# Fitting a helical minibinder to a methionine sulfoxide reductase

A surface that mixes aromatic rings, charged side chains and exposed loop backbone poses an awkward chemical problem. A binder gains by covering the greasy parts, but it must compensate the polar groups nearby for the water they lose. This site, on peptide-methionine (R)-S-oxide reductase from Opitutae, is such a surface.

Target sequence: MEEKPSAPEEVSAPEKLEESDWKERLTPEQYRILRQAGTERPNGDVYHQFKDQGAGKYFCAGCGTMLFSSEHKFDSRCGWPSFWDPAAIDSIETRTDMSLGMKRVEVVCANCKGHLGHLFEGEGFDTPTDQRFCINGTVLTFVPDEK

Starting binder, with 77 residues and three helices: QSEDERRKLEIIARIIKRYEKRVKRLVKEGKLSKPFKSRFLNEPGETLSYAKDMPAEEMEEYLEKTLEEILKKKKNQ

Predicted structure:
Amino acid sequence: MEEKPSAPEEVSAPEKLEESDWKERLTPEQYRILRQAGTERPNGDVYHQFKDQGAGKYFCAGCGTMLFSSEHKFDSRCGWPSFWDPAAIDSIETRTDMSLGMKRVEVVCANCKGHLGHLFEGEGFDTPTDQRFCINGTVLTFVPDEK
Amino acid sequence: QSEDERRKLEIIARIIKRYEKRVKRLVKEGKLSKPFKSRFLNEPGETLSYAKDMPAEEMEEYLEKTLEEILKKKKNQ
Repeated sequence: MEEKPSAPEEVSAPEKLEESDWKERLTPEQYRILRQAGTERPNGDVYHQFKDQGAGKYFCAGCGTMLFSSEHKFDSRCGWPSFWDPAAIDSIETRTDMSLGMKRVEVVCANCKGHLGHLFEGEGFDTPTDQRFCINGTVLTFVPDEK
Repeated sequence: QSEDERRKLEIIARIIKRYEKRVKRLVKEGKLSKPFKSRFLNEPGETLSYAKDMPAEEMEEYLEKTLEEILKKKKNQ
């Protein structure tokens, strides 16, 4: 009997966890992305799984905060999960990222400050915001909506 | 900045500048519509997000191959 996915328990004080705690909680790839600002392979299994998922909510795999909703999901064909808006305005934070001589907008979880991906704007997508939150699916936990 | 980081920045600057010139030329020639210009110009940032921790030589090869493939693929849309 398969257990139904449920909303993860939120970590209330993530700033008190040490990196060794994060390494224990997270898979190696989740740790590399959330804690070390890595990026998953484009057009991989995670991206294809993302496209097959239906209605539901996306939670931070590190701390359990709700970050995105399937209602904001769209197919950008860029090889990574894409959303045109967060689930709530204060669920994520953005930061200017000047690494490697490029200006980009980093997206992090507002609770645990884990790296999620980057934000792009003005690309001409037919969405309400024309924003693309380009997110690593490896660091999201999908919980389907109840029927 | 380390010497390795400086080397990577030089590689990135060269490859990205060449790529951006190609995108702008395609728009000017009417082979790429203006709404798609932003998508193409954002591709190096996405590609680099994945490649940034590779050794410099591997990163260079990956960037050149990937950006060429992306430009060819998206031009045909």

Nothing was measured experimentally; all structures and binding effects are computational predictions. Each variant was made from, and compared with, the best design so far, called the parent sequence.

## Helix 2 and its surroundings

When Asp53Glu was introduced into the parent sequence, predicted binding weakened. Asp53, in the binder loop after helix 2, had no steady partner, whereas the longer glutamate formed a salt bridge with target Arg32. That gain does not explain the result, though exposed ion pairs often repay little of their cost in lost water and mobility.

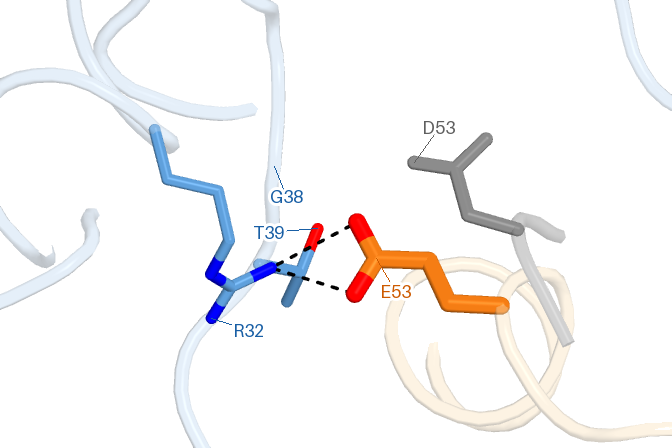
Asp53Glu, with the old side chain in gray, the new one in orange, and target Arg32, Gly38 and Thr39 in blue. In every panel, a dashed line is a polar contact in that particular model; only those that persist from model to model count as bonds in the text.

The modelled interaction between the target and the Tyr50Arg variant suffered badly. On helix 2, the tyrosine had lain against the target loop from Thr39 to Pro42 and hydrogen-bonded to its Arg41. With arginine, the binder could not be placed reliably. A flexible cation was probably a poor substitute for a broad ring.

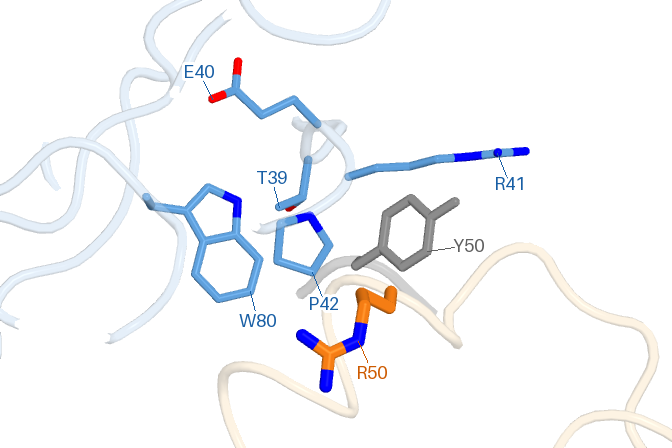
Tyr50Arg beside target Thr39, Glu40, Arg41, Pro42 and Trp80.

For the Lys74Asn variant, computed binding was on par with the parent sequence. This helix 3 lysine only grazed target Arg77 and Cys78, and asparagine made no lasting contact. Binder Arg39 also lost its hydrogen bonds to the target backbone and sat near the like charge of target Arg132, at no apparent net cost.

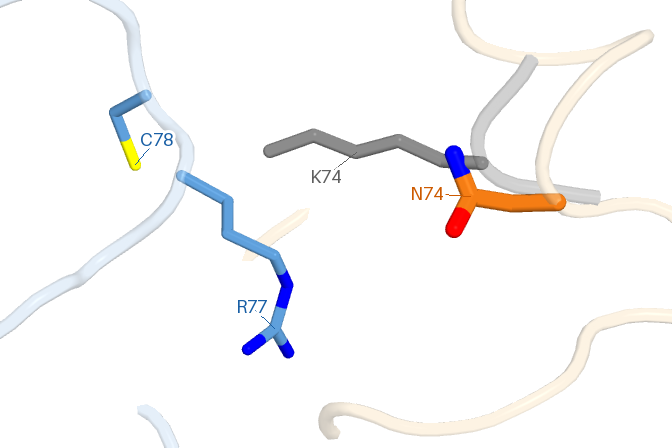
Lys74Asn with target Arg77 and Cys78.

With Asn42Arg, the predicted verdict was weaker binding. The helix 2 asparagine had rested on target Phe120 and hydrogen-bonded to target Glu123. Arginine touched both but lost the hydrogen bond and formed no salt bridge. Binder Ile16 also left target Met102, and binder Ser38 lost its bond to target Gly122, suggesting that the extra bulk disturbed the wider fit.

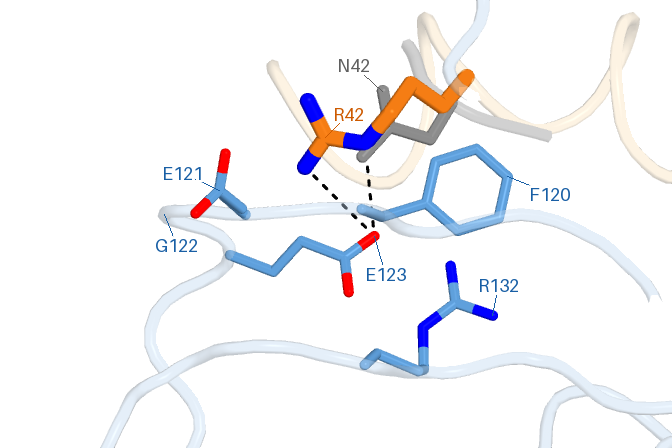
Asn42Arg among target Phe120, Gly122, Glu123 and Arg132.

When Lys52Leu was introduced, predicted binding fell sharply. At the end of helix 2, lysine had hydrogen-bonded to the backbone of target Ala37 and leaned on target Leu100. The variant gave no trustworthy arrangement to inspect, but a shorter, branched hydrocarbon may fit this partly polar spot poorly.

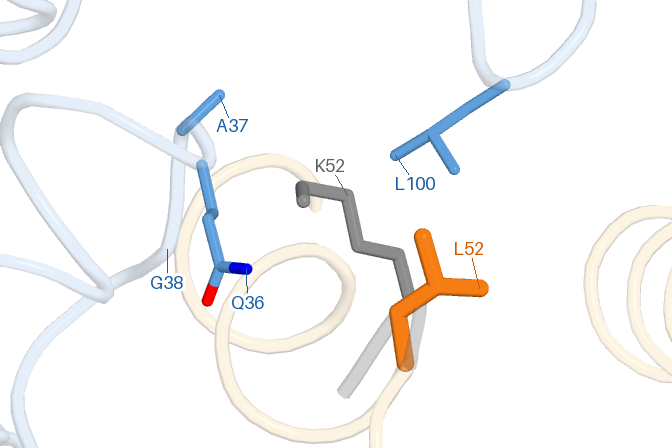
Lys52Leu near target Gln36, Ala37, Gly38 and Leu100.

## The aromatic patch and its neighboring loops

The computed interaction with the Arg39Tyr variant was essentially unaffected. The helix 2 arginine had hydrogen-bonded to the backbone of target Glu123 and Gly124. Tyrosine bonded to the backbone of target Ser76 instead, kept the packing against target Glu123 and Phe125, and extended it to Cys78 and Arg132. Binder Glu46 gained contacts while binder Ser38 and Ser49 lost hydrogen bonds, so the changes may have cancelled out.

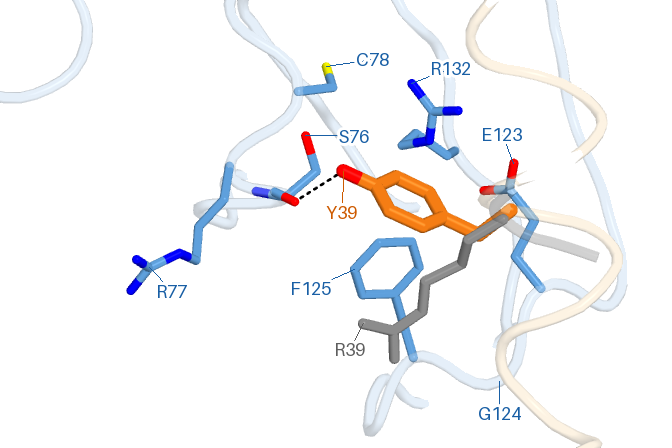
Arg39Tyr with target Ser76, Cys78, Glu123, Gly124, Phe125 and Arg132.

The Glu46Ile variant was predicted to bind far more weakly than the parent sequence. From the middle of helix 2, glutamate had contacted target Trp80 and Phe120 while forming a salt bridge with target Arg132. No convincing complex emerged with isoleucine. Despite the surrounding rings, this position seemed to need a carboxylate to answer the target's positive charge.

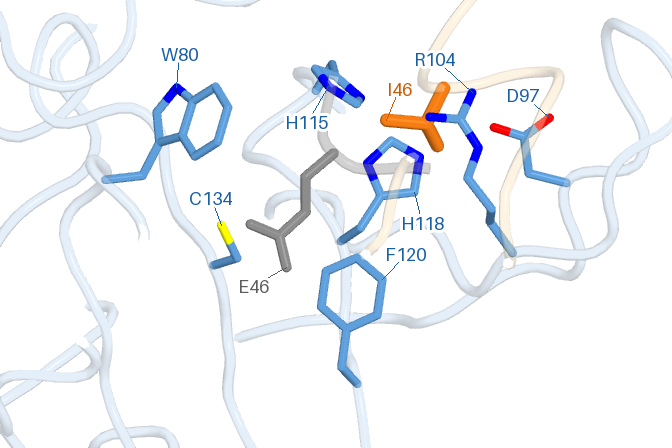
Glu46Ile overlaid on the parent sequence's pose, with target Trp80, Arg104, His118 and Phe120.

For Lys52Met, the computed verdict was impaired binding. Methionine kept the contact with target Leu100 but lost the bond to target Ala37, and other contacts shifted along helix 2. Its unbranched chain may mimic lysine better than leucine does, which would fit the smaller penalty, but neither uncharged replacement matched lysine.

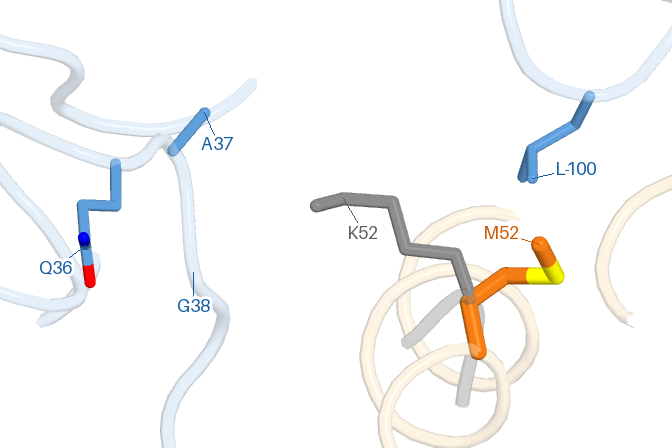
Lys52Met near target Gln36, Ala37, Gly38 and Leu100.

When Ser38Ala was introduced, predicted binding was left essentially unchanged. Removing this hydroxyl early in helix 2 eliminated a hydrogen bond to the backbone of target Gly122, while alanine still touched target Glu123. The bond apparently added little, perhaps because water could serve equally well.

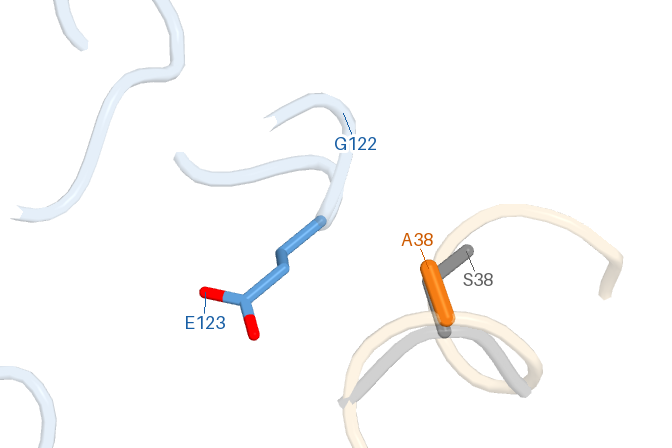
Ser38Ala beside target Gly122 and Glu123.

The modelled interaction with the Leu9Glu variant was about the same as before. Leucine had reached from helix 1 to target Leu100, and glutamate found no steady partner. This hydrophobic contact appeared dispensable, possibly because the new charge could face solvent.

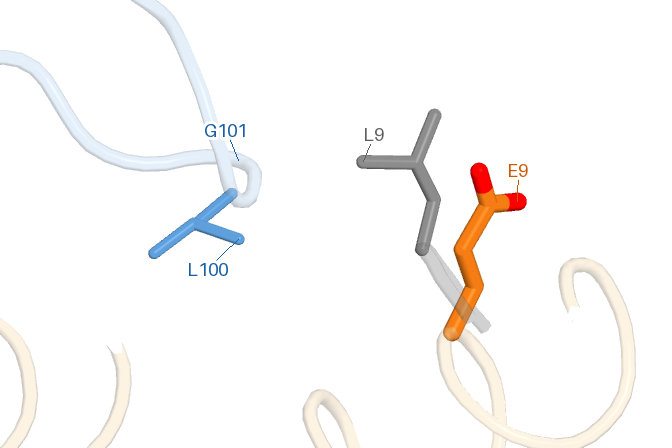
Leu9Glu with target Leu100 and Gly101.

## The middle of helix 2

For the Ser49Lys variant, predicted binding was far weaker than that of the parent sequence. Serine had nestled against target Thr39, bonding to it through the binder backbone, and had also hydrogen-bonded to target Arg104. Lysine left the binder without a well-defined position. It probably crowded a tight space while bringing positive charge toward the arginine.

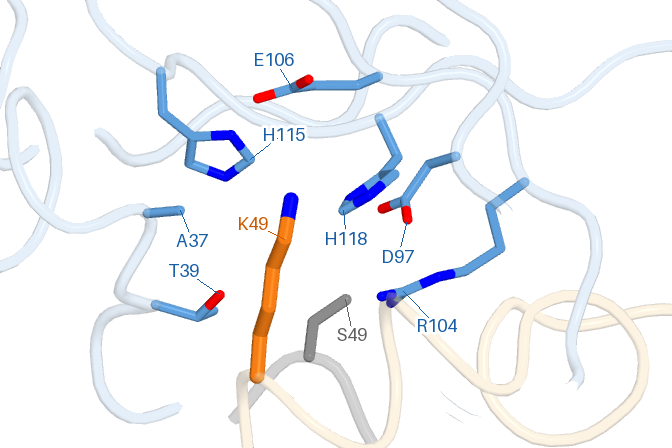
Ser49Lys overlaid on the parent sequence's pose, with target Thr39, Arg104, Glu106 and His118.

With Glu46Asp, the computed verdict was no real change. Aspartate retained both the packing against target Trp80 and Phe120 and the salt bridge to target Arg132. Set beside the isoleucine result, this suggested that negative charge mattered more here than exact reach.

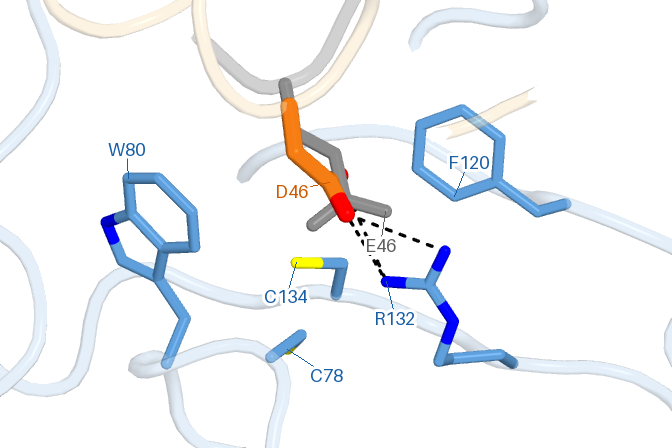
Glu46Asp among target Cys78, Trp80, Phe120, Arg132 and Cys134.

When Leu48Ile was introduced, predicted binding improved, and this variant became the parent sequence. Both isomers rested on target Met102, but binder Glu46 now gained a salt bridge to target Arg104, plus packing and a hydrogen bond with target His118. Branching closer to the backbone may have reseated the helix slightly.

Hydrogen bonds were lost too, from binder Ser38, Ser49 and Lys52 to target Gly122, Thr39 and Ala37, respectively. The last of these is instructive: lysine's advantage at position 52 probably did not rest on that bond alone.

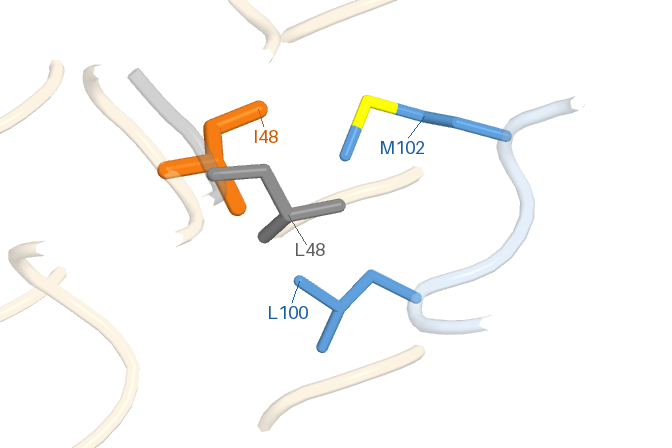
Leu48Ile beside target Leu100 and Met102.

## The rim and the flanking helices

The predicted interaction between the target and the Lys74Met variant was essentially unaffected. In the new parent sequence, this helix 3 lysine had no persistent target contact, and methionine made none either. As with asparagine, removing the charge seemed to matter little.

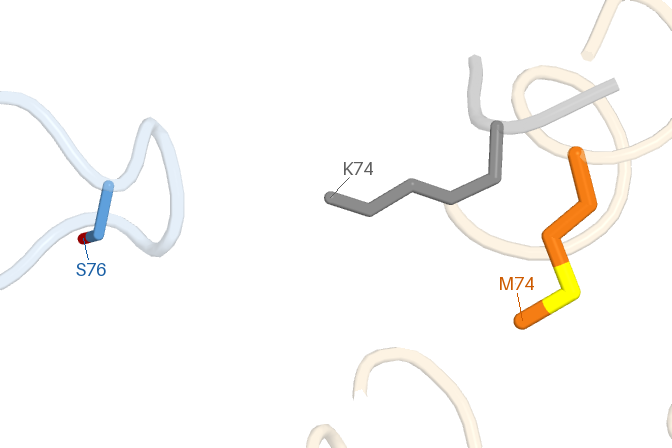
Lys74Met with target Ser76.

The Tyr50Asp variant had far weaker computed binding than the parent sequence. On helix 2, tyrosine had still covered target Thr39 through Pro42, and aspartate yielded no dependable model of the complex. Both a positive and a negative replacement had now fared badly, pointing to loss of the ring's packing as the likely common cause.

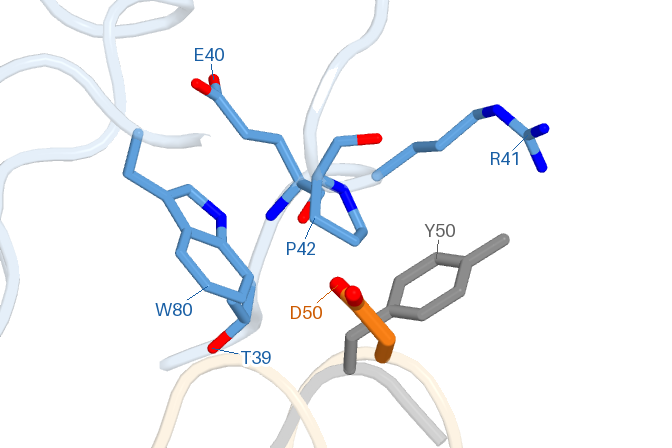
Tyr50Asp overlaid on the parent sequence's pose, with target Thr39, Glu40, Arg41, Pro42 and Trp80.

For Tyr62Phe, the predicted verdict was little change. This helix 3 tyrosine only brushed target Pro42, and phenylalanine made no steady contact. The mutation kept the ring and removed a hydroxyl that apparently did little for binding.

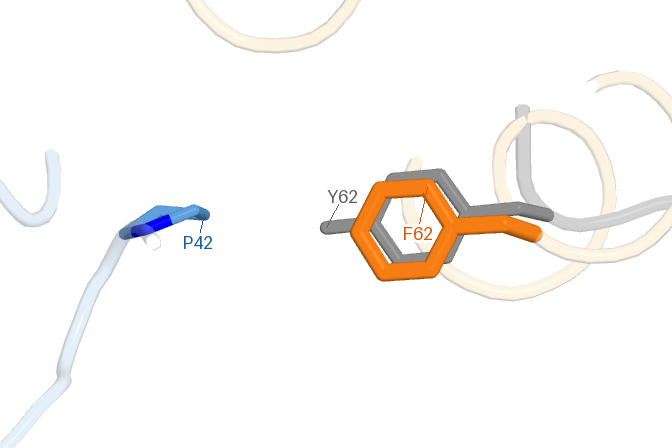
Tyr62Phe near target Pro42.

When Ile12Ala was introduced, modelled binding weakened greatly. The helix 1 isoleucine had made only glancing contact with target Leu100, and alanine had no stable contact, so the interface alone does not explain so large a loss. Isoleucine may have supported the packing between the binder's own helices.

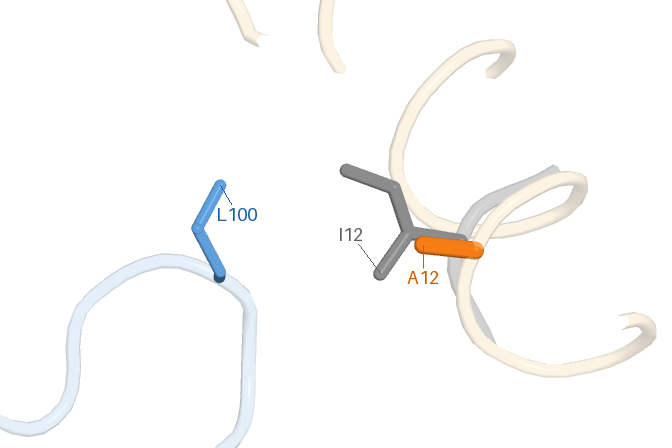
Ile12Ala with target Leu100.

The predicted interaction with the Pro35His variant benefited, and the mutation was carried forward. In the loop before helix 2, proline had skimmed target Glu123, while histidine lightly touched both Glu123 and Gly124. Such faint contacts do not account for the gain. Releasing proline's backbone constraint may have let the loop settle more comfortably.

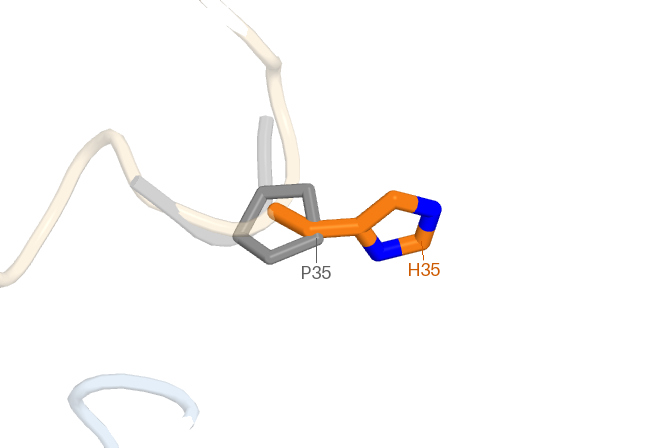
Pro35His, with no target residue close enough to be drawn.

## What the target wants from a binder

The best design was Leu48Ile + Pro35His. It was predicted to bind far better than the starting binder, and its interface was modelled with confidence.

Final sequence: QSEDERRKLEIIARIIKRYEKRVKRLVKEGKLSKHFKSRFLNEPGETISYAKDMPAEEMEEYLEKTLEEILKKKKNQ

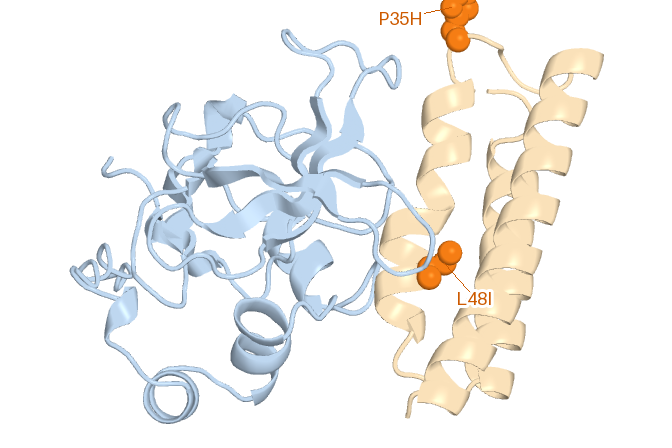
The final complex, with the target in pale blue, the binder in pale orange, and the Leu48Ile + Pro35His side chains as orange spheres.

The predictions favor an interface carried by binder helix 2. Position 50 prefers tyrosine, whose ring covers the target's Thr39 to Pro42 loop. Position 46 wants an acid, long or short, beside target Trp80 and Phe120; its salt-bridge partner was target Arg132 at the start and Arg104 at the end. Compact hydrogen-bonding residues suit positions 49 and 42, with serine facing target Arg104 and asparagine facing target Glu123. Against the target's Leu100 and Met102 patch, the models favor isoleucine at binder position 48, with lysine alongside at 52.

Outside that helix, they favor histidine over proline at binder position 35, isoleucine over alanine at 12, and aspartate over glutamate at 53, where aspartate itself paired with target Arg32 in the final model. Binder positions 9, 38, 39, 62 and 74 tolerated the substitutions tried. The changes to avoid, by these predictions, are trading the ring at 50 for a charge, making 46 or 52 hydrophobic, putting long cations at 42 or 49, and trimming 12 merely because it makes little contact with the target.